Interviewer: The target is the SPRY-associated domain-containing protein from Characoidei: GQRLNWHVFLNKIGCAFSFCRLVSCNLGEKTCGSLGLVLKLENSSLKELDLSNNDLQDSGVELLSAGLKSSHCKLQILRLSGCMVTEKGCSSLASALSVNTSHLKELDLTYNHPGESGEKLLSARLEDPHCSLETLRYKEILNEKIQV

The starting minibinder is: SRRAMIRAAIRLFKVFKKYHQKMYKETGNPLYKEAAEILDEMIILAEAYVKKETPETRKEIERLLKRLQKVVKKLQ

The predicted pose of the binder on its target:
Amino acid sequence: GQRLNWHVFLNKIGCAFSFCRLVSCNLGEKTCGSLGLVLKLENSSLKELDLSNNDLQDSGVELLSAGLKSSHCKLQILRLSGCMVTEKGCSSLASALSVNTSHLKELDLTYNHPGESGEKLLSARLEDPHCSLETLRYKEILNEKIQV
Amino acid sequence: SRRAMIRAAIRLFKVFKKYHQKMYKETGNPLYKEAAEILDEMIILAEAYVKKETPETRKEIERLLKRLQKVVKKLQ
């Protein structure tokens, strides 16, 4: 019988929006779940995702992190500036970055609340030679300081 | 689950519809309005498809997806 191949369908949606810029769109954790599913799809084409200034909280970030762990995920840039992320969300992101298949190069967590433990876990990913991460932002940059 | 995947698609269609409506308000570019209208039709059909999966609804959703892809490509 005929059926819609939802995996192909969702991948085509991702392809149509090669950059997903949903800044200040009043998004919540349910949208993060849907995006996490897209990131898990074979041949996902989504390379950059900017969800800044949405109240995603740690629960939303946990759902995205599950997608990021997938071997199919090709995401390179994730911006979560101002998303109400705390230490727990940062722990989930650090766990996702520890997977060998991660392609993520840039993570922006400015204007969040990572705490000392979140900062340590994520900074360790930046220093890991097996991790793809090249750029990590979590503090607002002062004119005299450069974020590592 | 197929039902969970369909619901995820509907949620994303709604998000993309709001984005294109916002961009139409900001730019006046009618292609954003067209994309939002196609997405609105896709949402209605996908919600019906969750309740009753028919080949006719599937084919119409696929047709609308092809139209949407053409419109979005012109915007990039």

Designer: Every structure and binding outcome here is a computed prediction, and none comes from an assay.

Interviewer: Suppose someone swaps in Leu12Tyr on the binder. Is that an upgrade for binding?

Designer: No, a predicted downgrade. Leu12, in the binder's first helix, rests against the target's Ser34 and Leu35. The tyrosine variant has no reliable placement, perhaps because this nonpolar spot suits neither a broad ring nor its hydroxyl.

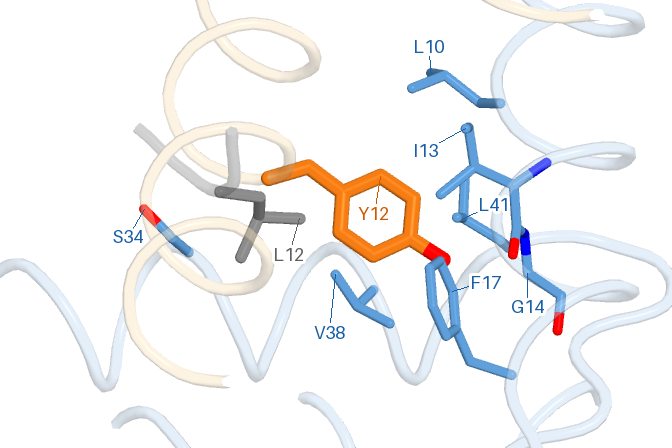
Leu12Tyr near the target's Phe17 and Ser34, with the old side chain gray, the new one orange and target residues blue. In every panel, a dashed line is a polar contact in that particular model; the text goes by what most predictions agree on, which may be fewer bonds.

Interviewer: Say whether Leu65Met raises binding.

Designer: It doesn't; predicted binding is flat. From the third helix, methionine keeps leucine's contacts with the target's Phe9 and Lys12 and adds Ile13, while the binder's Met5 loses the target's Trp6. Leucine stays.

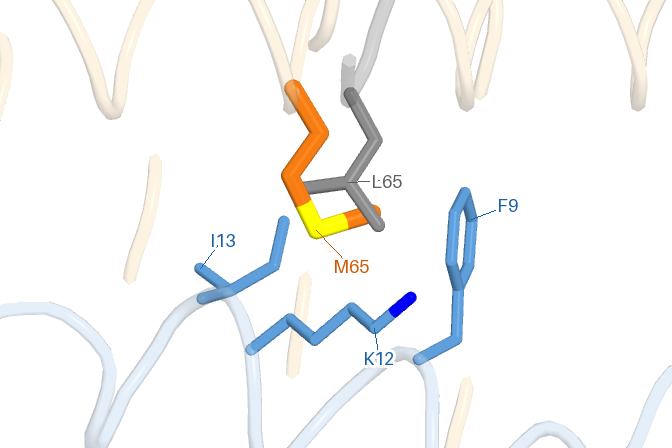
Leu65Met with the target's Phe9, Lys12 and Ile13.

Interviewer: Does the Gln69Met variant bind more tightly or more loosely than the reference, the best design so far?

Designer: More tightly, by prediction, so it becomes the reference. Both side chains, in the third helix, only graze the target's Lys12 and Ala16. Other contacts shift, with the binder's Leu12 gaining the target's Phe17 and its Phe16 trading Ile13 for Ala16, but nothing clearly explains the gain.

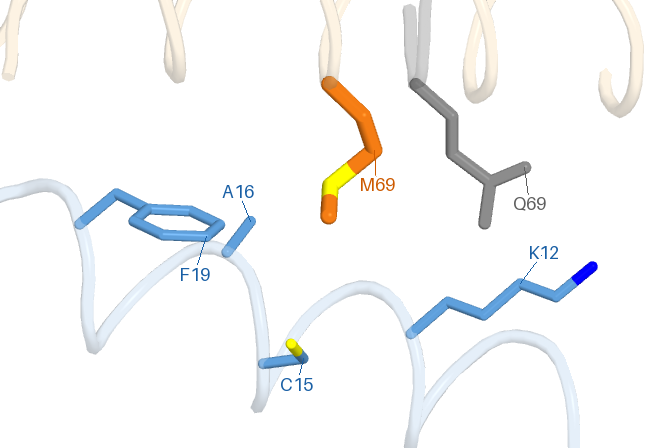
Gln69Met with the target's Lys12 and Ala16.

Interviewer: Would Leu12Asn be an upgrade?

Designer: No, a large predicted downgrade. Leucine now nestles among the target's Leu10, Phe17, Ser34 and Leu35, and with asparagine the binding arrangement becomes uncertain. Burying a polar amide among mostly oily side chains is probably costly.

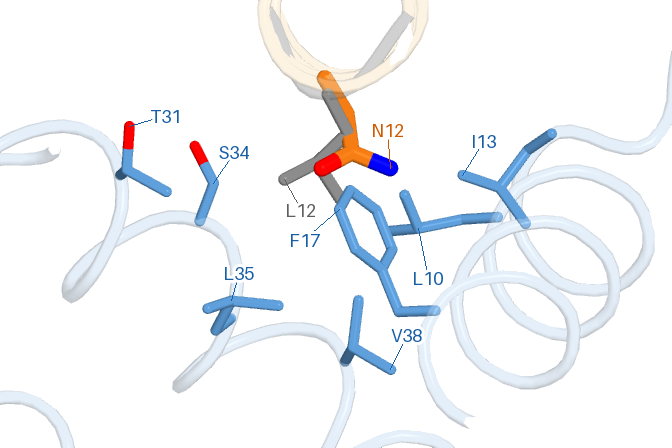
Leu12Asn laid onto the earlier design's pose, near the target's Leu10, Phe17, Ser34 and Leu35.

Interviewer: Does Met69Val raise binding?

Designer: It doesn't; computed binding holds level. Methionine skims the target's Lys12 and Ala16, and the shorter valine makes no lasting contact, suggesting that light touch matters little. Methionine stays.

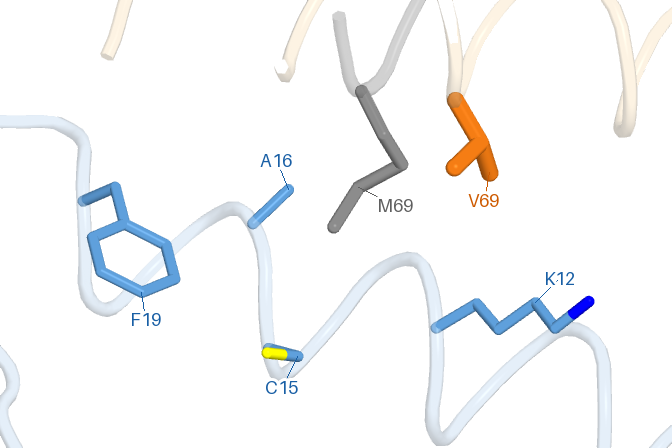
Met69Val with the target's Lys12 and Ala16.

Interviewer: Is binding tighter or looser with Phe16Glu?

Designer: Far looser, in the prediction. This first-helix ring lies against the target's Ala16, Phe17 and Cys20, and the glutamate variant cannot be placed with confidence. That patch likely offers a charge nothing to replace its surrounding water.

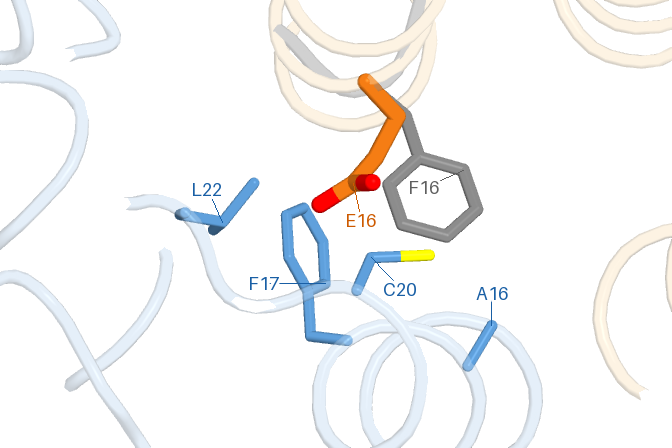
Phe16Glu laid onto the earlier design's pose, near the target's Ala16, Phe17 and Cys20.

Interviewer: Suppose Tyr19Glu goes in. An upgrade?

Designer: No, a predicted downgrade. Tyr19, further along that helix, covers the target's loop at Cys20, Arg21 and Leu22. Glutamate might seem a partner for the arginine, but no dependable pose emerges, so the ring's broad surface probably matters more.

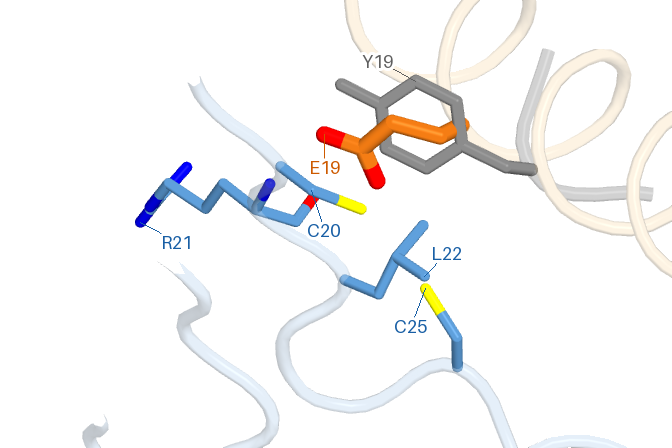
Tyr19Glu with the target's Cys20, Arg21 and Leu22.

Interviewer: Say whether Ala8Leu with His20Val raises binding.

Designer: It doesn't; the pair sharply lowers predicted binding. In the first helix, Ala8 sits against the target's Leu10 and Ser34, while His20 only brushes Cys20. The variant's pose is uncertain. Leucine may crowd the alanine's spot, but the two edits' effects cannot be separated.

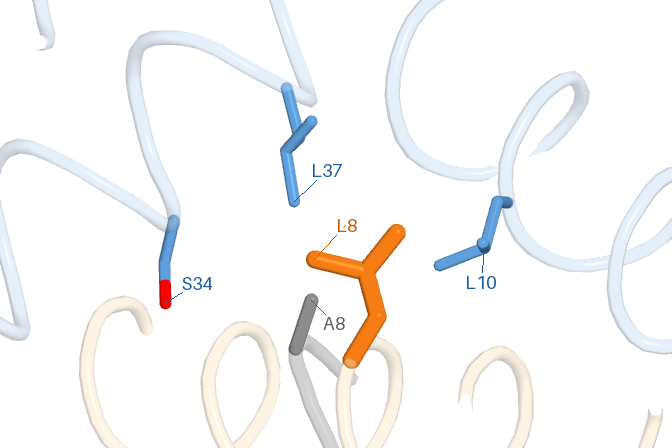
Ala8Leu with the target's Leu10, Ser34 and Leu37.

Interviewer: Does Met5Phe bind more tightly or more loosely?

Designer: More loosely, as modelled. Met5, early in the first helix, meets the target's His7, Leu10 and Leu41; phenylalanine trades His7 for Leu37. The binder's Tyr49 also loses its contact and backbone hydrogen bond with the target's Leu4, and the binder's Glu53 loses its salt bridge to Arg3. Those indirect losses may account for the drop.

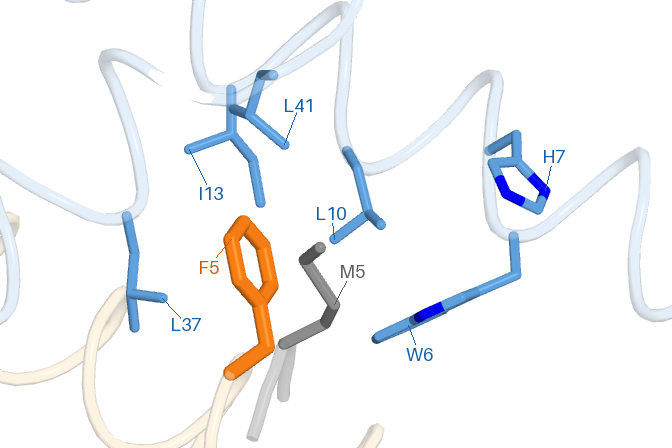
Met5Phe with the target's His7, Leu10, Leu37 and Leu41.

Interviewer: Would Phe16His be an upgrade?

Designer: No, a computed downgrade. Histidine keeps the target's Phe17 and reaches Leu22, but gives up Ala16 and Cys20. The binder's Tyr19 loses Cys20 too, and its Glu53 salt bridge goes. Together with the glutamate result, this suggests the position prefers a nonpolar side chain.

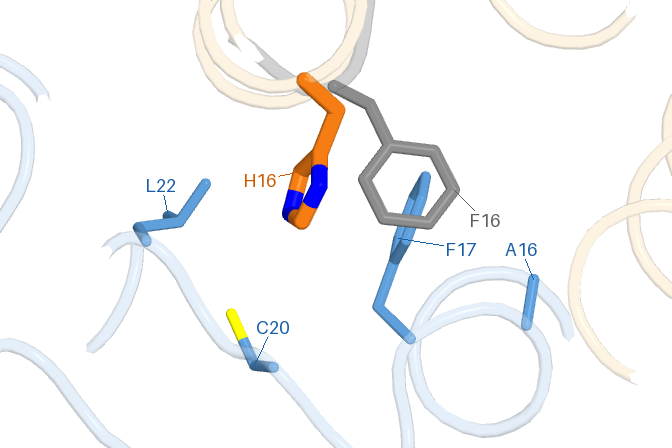
Phe16His with the target's Ala16, Phe17, Cys20 and Leu22.

Interviewer: Does Ile6Arg raise binding?

Designer: It does, by a large predicted margin, and it joins the reference. Both residues lean on the target's Trp6, but arginine can lay its flat, charged tip over an aromatic ring, a possible reason for the gain. Along the same first helix, Ala9 gains the target's Leu10, Ile10 gains Trp6 and Phe16 regains Ile13.

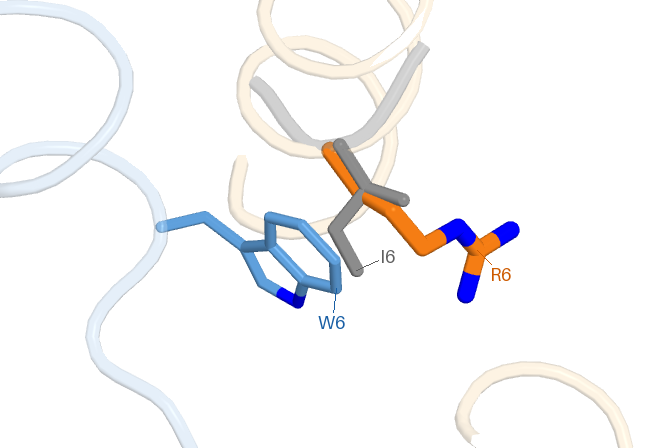
Ile6Arg with the target's Trp6.

Interviewer: Is binding tighter or looser with Phe13Met and Leu65Met together?

Designer: Tighter, by prediction, and both carry forward. Met13, in the first helix, keeps phenylalanine's contacts with the target's Phe9 and Ile13, and Met65 again adds Ile13. The binder's Ala9 gains Phe9, though some contacts elsewhere drop away. Flexible methionines may fit this shared patch better. Leu65Met alone was neutral on an earlier reference, but Phe13Met is never tried alone, so the credit stays with the pair.

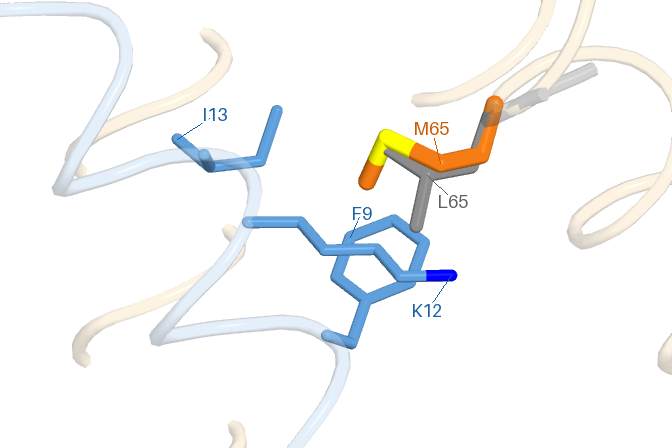
Leu65Met with the target's Phe9, Lys12 and Ile13.

Interviewer: Suppose someone swaps in Ala8Val. Is that an upgrade?

Designer: No, a predicted downgrade. Valine keeps the target's Leu10 and Ser34 and adds Leu37, and the binder's Arg11 gains a hydrogen bond to Ser34, but its Ala9 loses Leu10. Space seems tight here, and valine also suits a helix less well than alanine does.

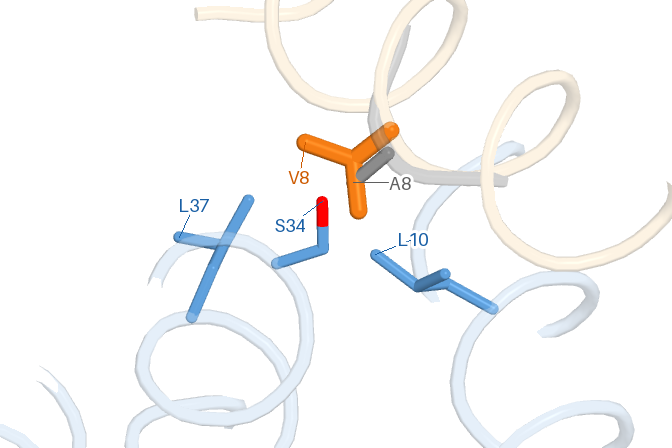
Ala8Val with the target's Leu10, Ser34 and Leu37.

Interviewer: Say whether Met5Phe raises binding on the current reference.

Designer: It doesn't; predicted binding is flat. The ring keeps methionine's contacts with the target's Trp6, Leu10 and Leu41 and adds His7. The earlier losses at Arg3 and Leu4 don't recur, so the cost seems to depend on the surrounding design. Methionine stays.

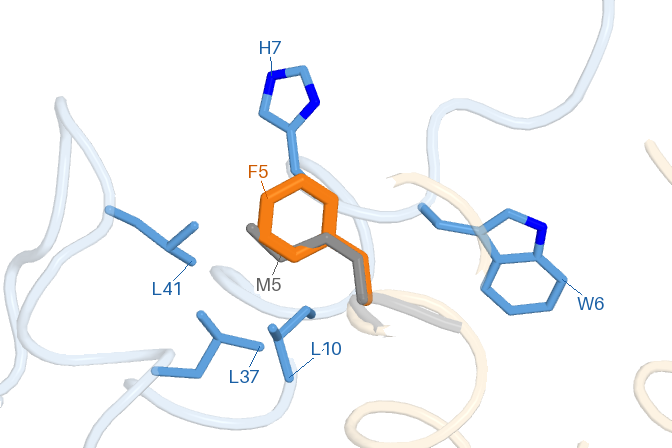
Met5Phe with the target's Trp6, His7, Leu10 and Leu41.

Interviewer: Does Val15Phe bind more tightly or more loosely?

Designer: More loosely, as computed. This first-helix valine meets the target's Phe17 and Leu27, and phenylalanine adds Leu22, Cys25 and Thr31. The contacts don't explain the drop, though the ring may be a strained fit.

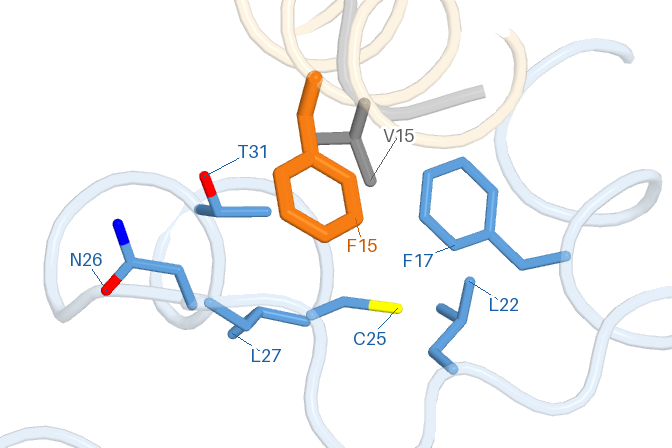
Val15Phe with the target's Phe17, Leu22, Cys25, Leu27 and Thr31.

Interviewer: Would Arg2Gln with Met42Phe be an upgrade?

Designer: No, a predicted downgrade. At the start of the first helix, glutamine keeps the target's Trp6 but loses arginine's contact with Arg3 and hydrogen bond to the Leu4 backbone. In the second helix, Phe42 meets the target's Phe9 as methionine did, yet the binder's Ala9 and Met13 lose Phe9, and its Glu62 loses Leu4. The ring may displace its neighbours, but either edit could be responsible.

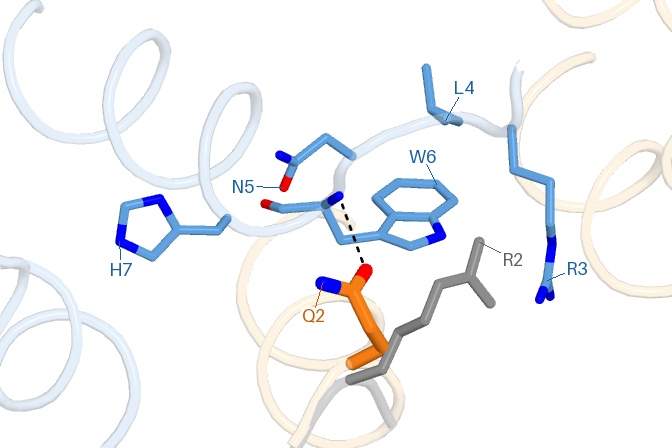
Arg2Gln with the target's Arg3, Leu4 and Trp6.

Interviewer: Does Leu12His with Tyr19Thr raise binding?

Designer: It doesn't; predicted binding falls steeply. His12 gains the target's Leu10, Val38 and a hydrogen bond to the Ser34 backbone, but loses Phe17. Thr19 leaves the target's Cys20 and Leu22 for Phe19. Each edit replaces substantial nonpolar surface with something more polar, so both may contribute.

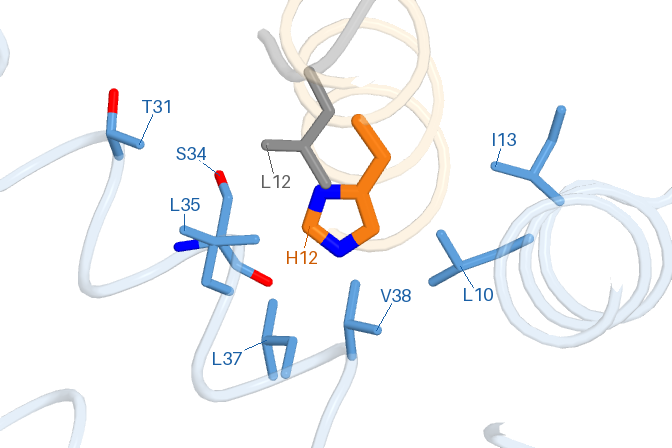
Leu12His with the target's Leu10, Ser34, Leu35 and Val38.

Interviewer: Is binding tighter or looser with Arg2Glu?

Designer: Neither; it is predicted to bind about as well. Glutamate keeps the target's Trp6 and replaces a like-charge encounter with Arg3 by a salt bridge, but loses the hydrogen bond to the Leu4 backbone. These may cancel, and arginine stays.

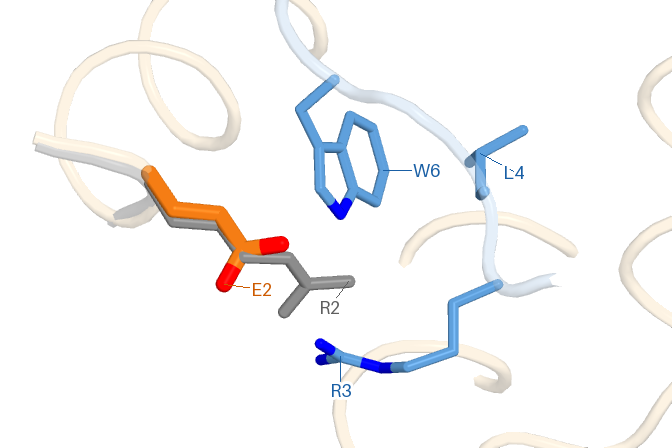
Arg2Glu with the target's Arg3, Leu4 and Trp6.

Interviewer: Which design comes out best overall?

Designer: The one carrying Ile6Arg, Phe13Met, Leu65Met and Gln69Met, predicted to bind far better than the start, with a confidently modelled interface: SRRAMRRAAIRLMKVFKKYHQKMYKETGNPLYKEAAEILDEMIILAEAYVKKETPETRKEIERLMKRLMKVVKKLQ

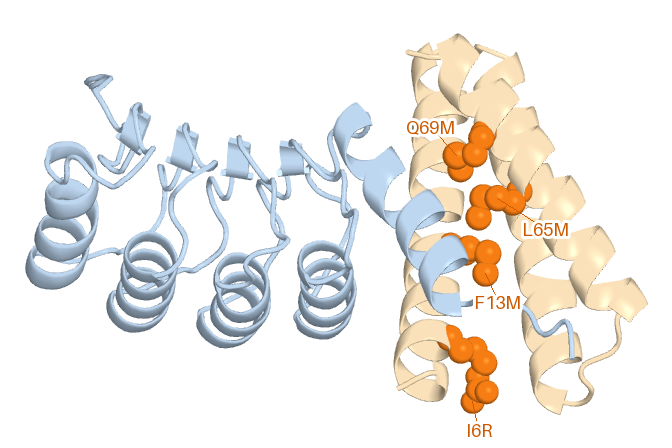
The final complex, with the target pale blue, the binder pale orange and side chains that differ from the start as orange spheres.

Interviewer: What does this target want from a binder?

Designer: The predictions favor a closely fitting, mostly nonpolar face on the first helix. Leu12 and Phe16 lie against the patch around the target's Phe17, with Tyr19 covering the neighbouring loop. Binder position 8 does best as alanine and position 15 as valine, while Arg6 suits the target's Trp6. Flexible methionines at binder positions 13, 42 and 65 gather around the target's Phe9, and another at 5 meets Leu10. Position 69 does about equally well with methionine or valine, and position 2 with either charge. At the edge, the binder's Tyr49, Glu53 and Arg58 make polar links to the target's Gln2, Arg3 and Leu4, which look worth preserving.

The predictions disfavor polar or charged replacements at binder positions 12, 16 and 19, and extra bulk at 8, 12 and 15. Added contacts alone do not make a design better here.